User: The target is an I78 family peptidase inhibitor from an unclassified Sphingomonas.

Target sequence: MTDDLGCGDGKVARLVGKVWAESMRDQVMKTSGARTLRVIAPDTVVTMDFRPDRLNVETDAQGRIIRFKCG

Starting minibinder: ERRVSENGVDLIFARVRDNITVRITFEDSGETVNALFPADLADGEPARARFTVDGRDYVARLEFEDGRYILYLYAADDPDNYIIVAVLQ

Structure prediction before any mutation:
Amino acid sequence: MTDDLGCGDGKVARLVGKVWAESMRDQVMKTSGARTLRVIAPDTVVTMDFRPDRLNVETDAQGRIIRFKCG
Amino acid sequence: ERRVSENGVDLIFARVRDNITVRITFEDSGETVNALFPADLADGEPARARFTVDGRDYVARLEFEDGRYILYLYAADDPDNYIIVAVLQ
Repeated sequence: MTDDLGCGDGKVARLVGKVWAESMRDQVMKTSGARTLRVIAPDTVVTMDFRPDRLNVETDAQGRIIRFKCG
Repeated sequence: ERRVSENGVDLIFARVRDNITVRITFEDSGETVNALFPADLADGEPARARFTVDGRDYVARLEFEDGRYILYLYAADDPDNYIIVAVLQ
């Protein structure tokens, strides 16, 4: 568990602009150290909780990564 | 993957790694919402996703109870009248 370092969103920031593919998930989690990961597209609704060790991968409608964020 | 249809709403449930994905389709409008829930909820620890369709607010509430996930869907202004109650396996 990496909760005192957050989710490591900065460690994967170089991937912003690339198209998200599920084949990336394991490497992104390994590089970031995040405990869990969720992908948020424009039509995605998420729970109202906050988890500091969860990496959010925000995408546009074409699946391009626009931001990584802890929460 | 599980599907439930009731009261003009279609649900598709799937557990995908760390998440439970619920795709909610309103039959009249064809509007679809994808709600993501944590797949590690504790007993008595509900998770809520709130969304708006056609100007009306809805809540999808997921609970873990007795080893099962139960989804409740309702309008935010009418929480005592569930549109769908569905058990996930």

Model: All structures and changes in binding described here are predicted, not measured.

User: What does mutating binder arginine 48 to lysine do? It packs against target Met48 and shares a backbone hydrogen bond with it.

Model: The candidate ranks about the same, so the starting design remains the current lead. Lysine loses the packing but keeps the backbone bond, suggesting that this packing matters little.

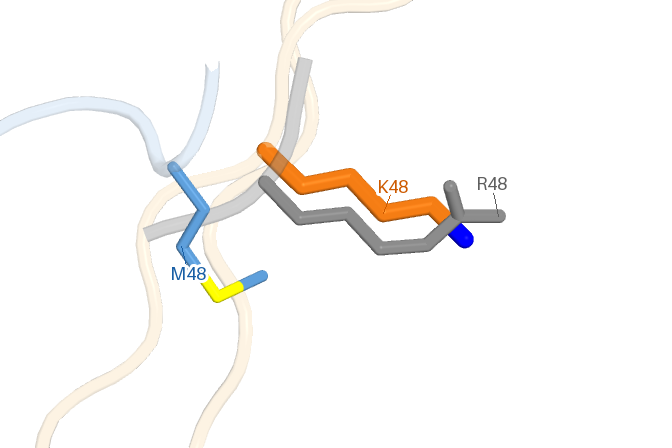
Arginine 48 to lysine beside target Met48, with the old side chain gray, the new one orange and the target blue. Only one of the repeated predictions is pictured each time, with dashes for its possible hydrogen bonds; only those that persist from model to model count as bonds in the text.

User: What about leucine 36 to proline with aspartate 40 to asparagine? Leu36 touches target Thr44 and bonds to Val45's backbone; Asp40 salt-bridges target Arg51.

Model: This ranks lower, with no reliable pose. Proline lacks the amide hydrogen used in strand pairing and asparagine lacks the charge, so either could be responsible.

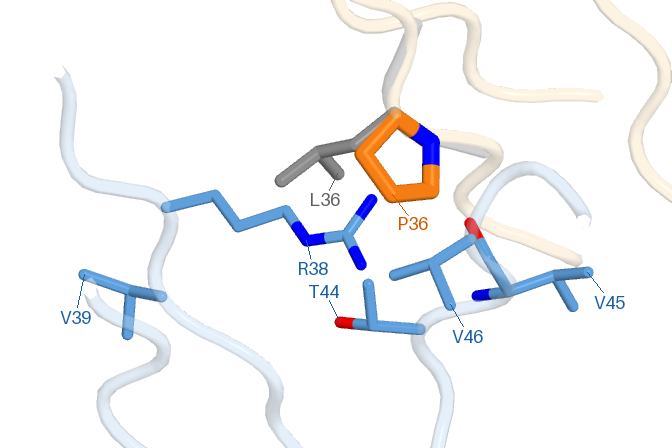
Leucine 36 to proline, overlaid on the lead's pose near target Thr44 and Val45.

User: And arginine 50 to leucine? This strand residue only grazes target Val45.

Model: It is predicted to bind better and becomes the current lead. Leu50 packs against target Met48, a hydrophobic pairing that apparently outweighs losing binder Arg48's packing and binder Asn34's backbone bond to target Asp43.

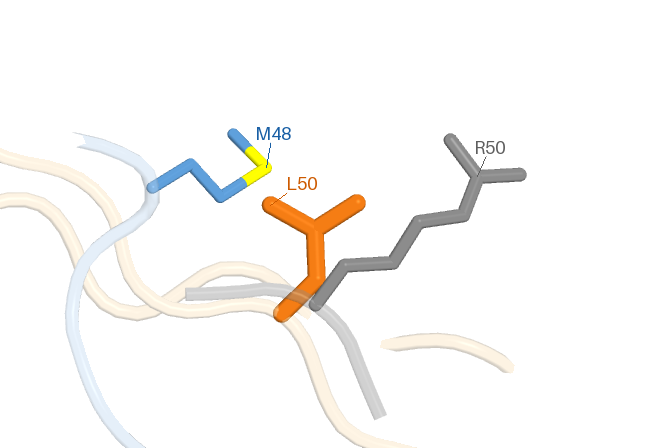
Arginine 50 to leucine beside target Met48.

User: Arginine 17 to tyrosine, leucine 36 to tyrosine and proline 38 to tryptophan? On the target, Arg17 contacts Arg25 and Asp26, Leu36 meets Thr44 and Val45, and Pro38 touches Thr47 and Arg51.

Model: The modelled interaction gets much weaker, and the binder's placement becomes uncertain. Three aromatic rings may crowd the interface, though their effects cannot be separated.

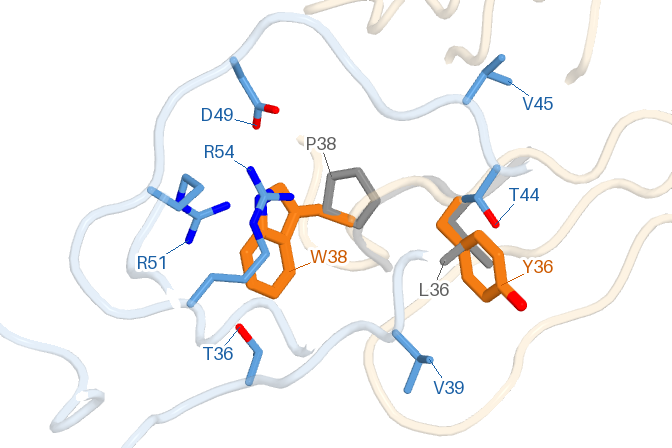
Leucine 36 to tyrosine and proline 38 to tryptophan near target Thr44, Val45 and Arg51.

User: Phenylalanine 37 to histidine, leucine 41 to alanine and arginine 48 to proline? The originals respectively touch target Thr47, brush Arg51 and bond to Met48's backbone.

Model: The candidate ranks far lower and has no dependable pose. Proline may disrupt the backbone pairing, while histidine offers less hydrophobic surface.

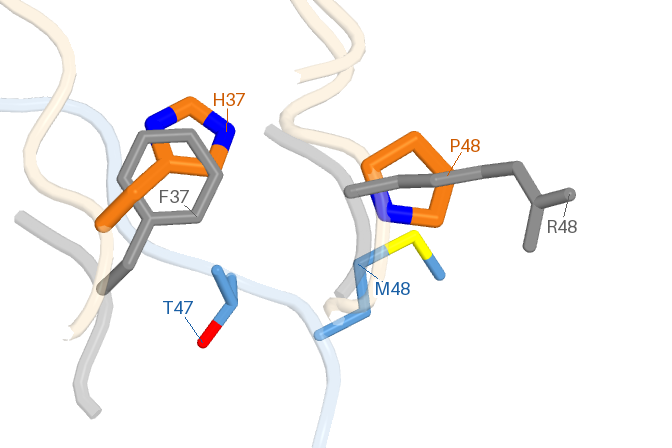
Arginine 48 to proline and phenylalanine 37 to histidine near target Thr47 and Met48.

User: How about arginine 17 to glutamine with leucine 50 to phenylalanine? Loop residue Arg17 salt-bridges target Asp26 but lies against the like-charged Arg25; Leu50 touches target Met48.

Model: Predicted binding is essentially unchanged, and the current lead stays. Gln17 hydrogen-bonds to target Arg25, Phe50 keeps the methionine contact, and binder Asn34 regains its lost bond. Relieving repulsion may offset losing the salt bridge.

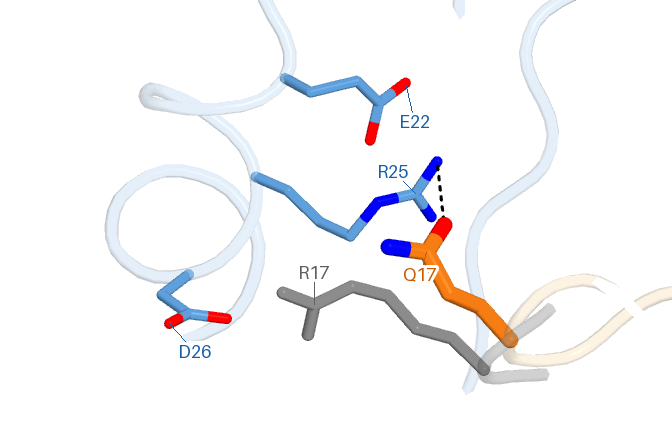
Arginine 17 to glutamine near target Glu22, Arg25 and Asp26.

User: Alanine 47 to valine with alanine 75 to arginine? Both sit on strands, Ala47 just reaching target Thr47 and Ala75 making no lasting contact.

Model: This ranks higher, and both mutations carry forward. Val47 and binder Ala49 now pack against target Thr47, and binder Ala35 against target Val45. Arg75 makes no steady contact, so valine filling a gap is a plausible but unisolated explanation.

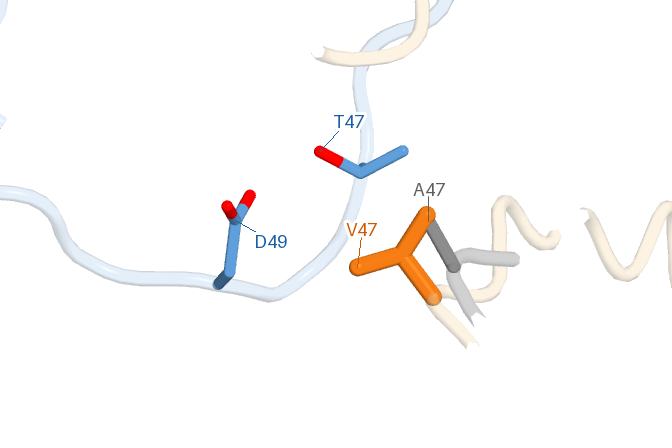
Alanine 47 to valine near target Thr47 and Asp49.

User: Arginine 17 to lysine with phenylalanine 51 to leucine? Arg17 now salt-bridges target Glu22 beside Arg25, and Phe51 rests on target Val45.

Model: The pair is predicted to bind worse. Lys17 keeps its packing without the salt bridge, and Leu51 hardly reaches the valine. Binder Ala35 and Ala49 also lose their contacts, which new hydrogen bonds from binder Asn34 apparently cannot offset.

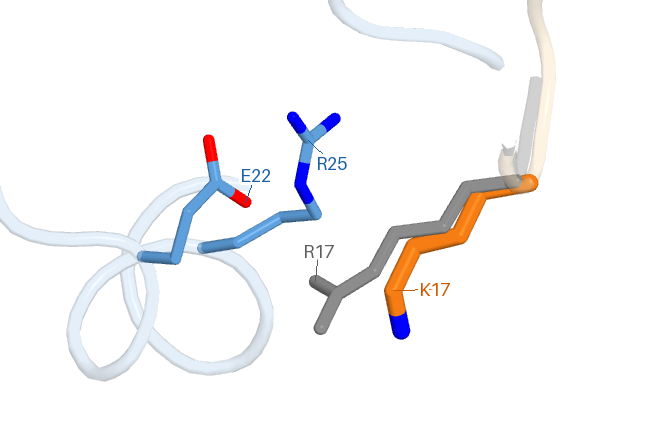
Arginine 17 to lysine near target Glu22 and Arg25.

User: What of leucine 36 to tryptophan alone? The leucine lies against target Thr44 and pairs with Val45's backbone.

Model: It ranks far lower, with no convincing placement. The large ring probably cannot fit where the two backbones come together.

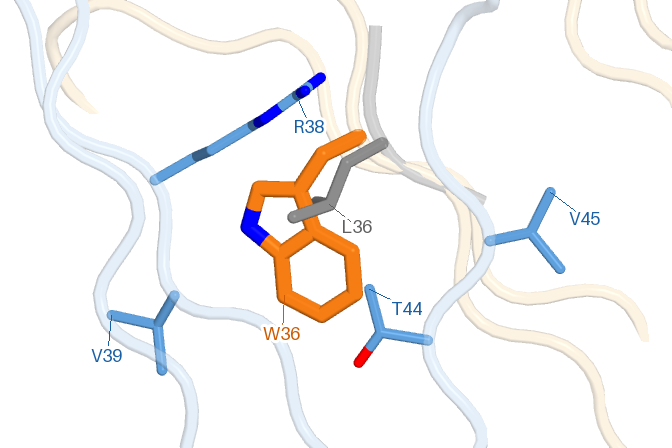
Leucine 36 to tryptophan near target Arg38, Val39, Thr44 and Val45.

User: Proline 46 to arginine? This loop residue has no steady target contact.

Model: The modelled interaction gets weaker. Arginine makes no steady contact either, so contacts do not explain it. Proline's rigidity may help position the following strand.

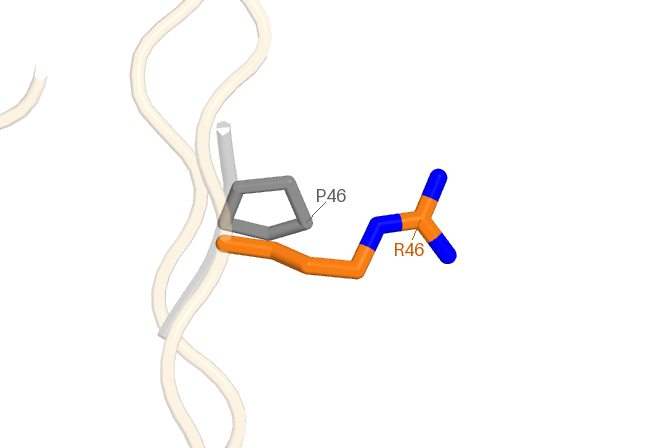
Proline 46 to arginine, with no target residue near enough to draw.

User: Alanine 49 to serine with leucine 50 to phenylalanine? They sit against target Thr47 and Met48, respectively.

Model: Predicted binding is much worse, and the pose is unresolved. Phe50 appeared earlier in a neutral candidate, so suspicion falls on serine's hydroxyl entering a tightly packed spot.

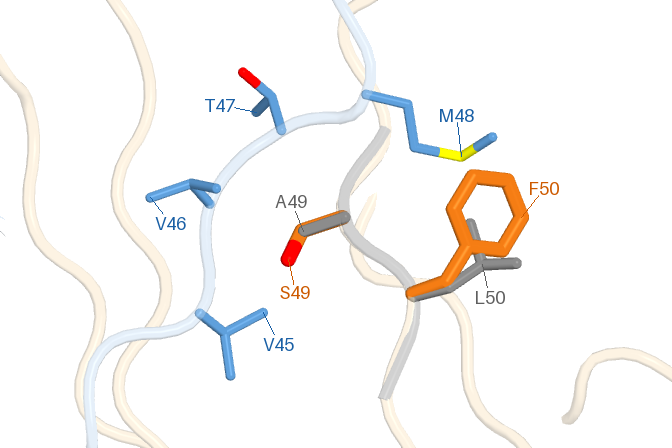
Alanine 49 to serine and leucine 50 to phenylalanine, overlaid on the lead's pose near target Thr47 and Met48.

User: Asparagine 34 to serine, proline 38 to lysine and arginine 48 to histidine? Asn34 and Arg48 make backbone bonds to target Val45 and Met48; Pro38 touches target Thr47 and Arg51.

Model: This candidate ranks far lower and lacks a trustworthy pose. Lysine might repel target Arg51, but any of the three could contribute.

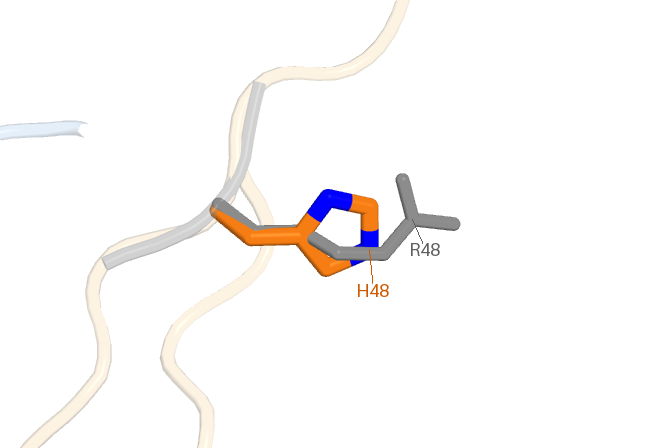
Arginine 48 to histidine, overlaid on the lead's pose with no target residue near enough to draw.

User: And aspartate 40 to tryptophan? From its loop, Asp40 currently salt-bridges target Arg35 and Arg51.

Model: The modelled interaction becomes much weaker. Trp40 makes only a backbone hydrogen bond to target Arg51, and binder Ala35 loses its packing. Although binder Glu45 picks up a salt bridge to that arginine, a negative charge at position 40 seems valuable.

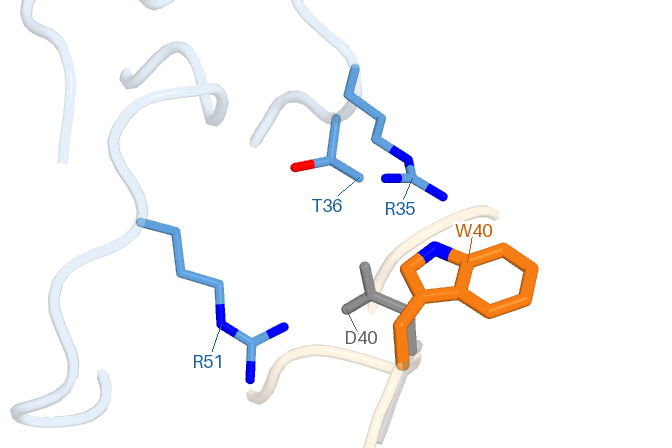
Aspartate 40 to tryptophan near target Arg35, Thr36 and Arg51.

User: Alanine 49 to glutamine? Its methyl group meets target Thr47.

Model: It ranks far lower, without a reliable bound arrangement. A long polar side chain probably finds no room here.

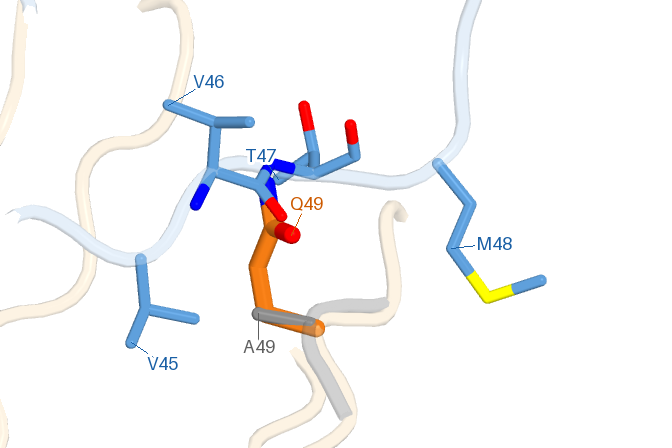
Alanine 49 to glutamine, overlaid on the lead's pose near target Val45 through Met48.

User: What about alanine 49 to phenylalanine, at that same threonine contact?

Model: This is also predicted to bind much worse, with no clear pose. Since polar and hydrophobic replacements both fare badly, size is the likely constraint.

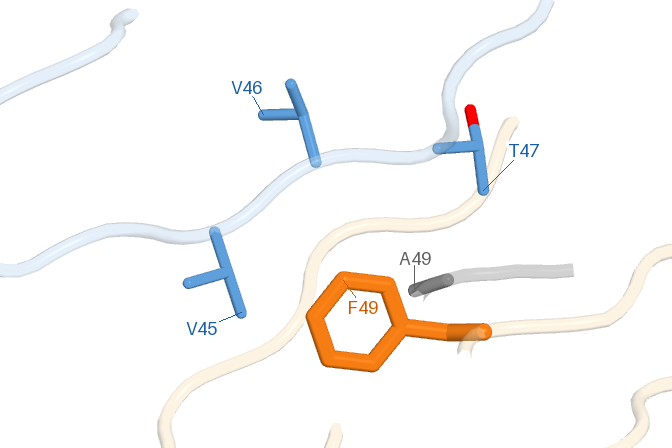
Alanine 49 to phenylalanine near target Val45, Val46 and Thr47.

User: Aspartate 18 to leucine with phenylalanine 51 to leucine? Loop residue Asp18 touches target Thr36 and hydrogen-bonds to Leu37's backbone; Phe51 meets target Val45.

Model: Together they rank far lower. Both leucines keep the packing and binder Asn34 gains bonds to target Asp43, but the aspartate's hydrogen bond disappears, as do the contacts of binder Ala35 and Ala49. Those losses may account for the drop.

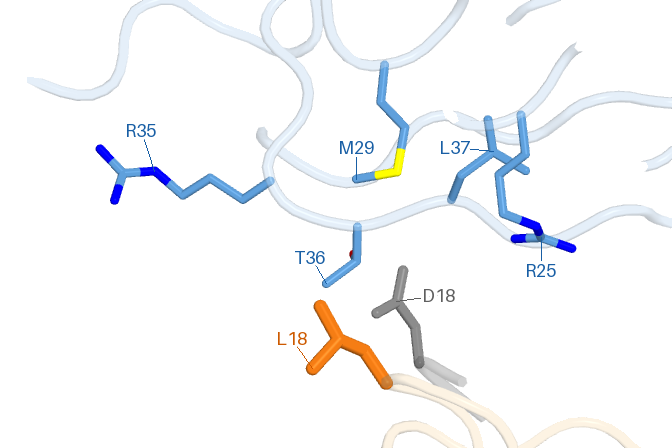
Aspartate 18 to leucine near target Thr36 and Leu37.

User: Alanine 35 to tyrosine with valine 47 to leucine? These strand residues touch target Val45 and Thr47, respectively.

Model: The modelled interaction weakens sharply, leaving no credible pose. Either larger side chain could push the surfaces apart.

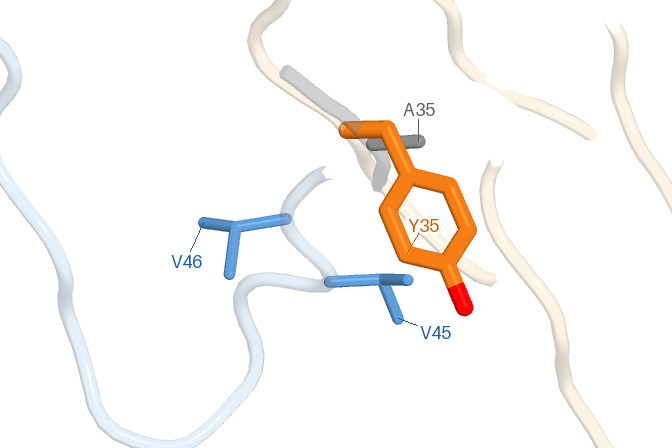
Alanine 35 to tyrosine, overlaid on the lead's pose near target Val45 and Val46.

User: Threonine 21 to proline, alanine 35 to valine and aspartate 43 to proline? Only Ala35 steadily touches the target, at Val45.

Model: This ranks far higher and becomes the current lead. Val35 packs against target Val45, while binder Val33 and Leu50 lose their contacts and neither proline gains one. Valine may fit more snugly and the prolines may stiffen the binder, but no single mutation can be credited.

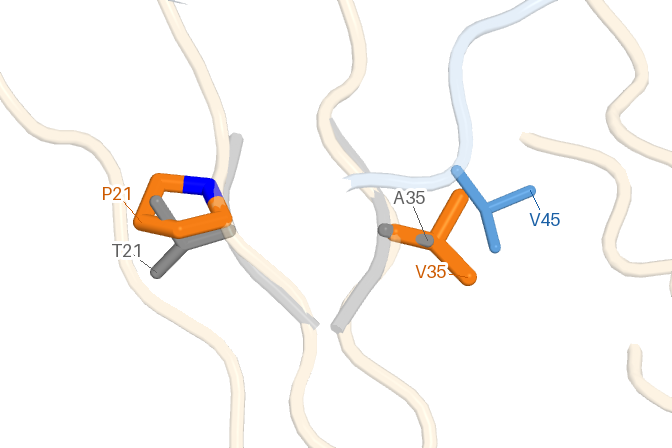
Alanine 35 to valine and threonine 21 to proline, with target Val45.

User: Aspartate 40 to tyrosine with alanine 49 to glycine? Asp40 holds target Arg51 through a salt bridge and a backbone hydrogen bond; Ala49 touches target Thr47.

Model: It is predicted to bind worse, so the current lead stands. Tyr40 keeps the backbone bond and reaches target Thr36, and binder Leu50 regains target Met48. However, the salt bridge is gone and Gly49 only skims target Val46 and Thr47, which probably costs more.

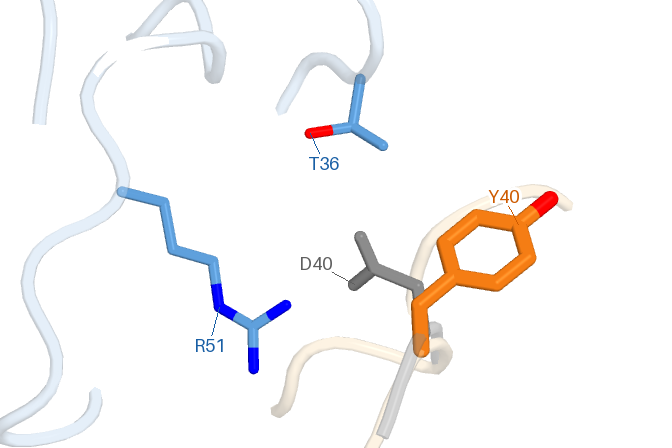
Aspartate 40 to tyrosine near target Thr36 and Arg51.

User: Which design is best overall, and what does this target want?

Model: The best combines arginine 50 to leucine, alanine 47 to valine, alanine 75 to arginine, threonine 21 to proline, alanine 35 to valine and aspartate 43 to proline. It ranks far above the start, with a confidently predicted interface.

Final sequence: ERRVSENGVDLIFARVRDNIPVRITFEDSGETVNVLFPADLAPGEPVRALFTVDGRDYVARLEFEDGRYILYLYRADDPDNYIIVAVLQ

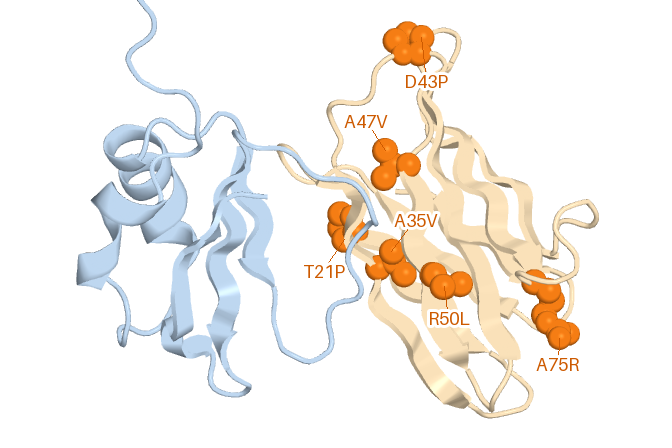
The final complex, with the target pale blue, the binder pale orange and mutated side chains as orange spheres.

The predictions favor a close fit along the target's Thr44 to Met48 loop, held by backbone hydrogen bonds from binder positions 34, 36 and 48. Nonpolar binder side chains surround it: Val35 and Phe51 on target Val45, Leu36 on target Thr44, and Phe37, Pro38, Val47 and Ala49 on target Thr47. Position 49 does best as alanine, and leucine outranks arginine at 50, although its contact does not persist.

At the edges, they favor binder Asp40 facing target Arg51, and binder Asp18 and Asn19 bonding to target Leu37's backbone. Position 17 appears to accept arginine or glutamine. They disfavor bulky rings at binder positions 36, 40 and 49, replacing Pro46 with arginine and, judging only from combined mutations, tyrosine at 35 or proline at 36 and 48.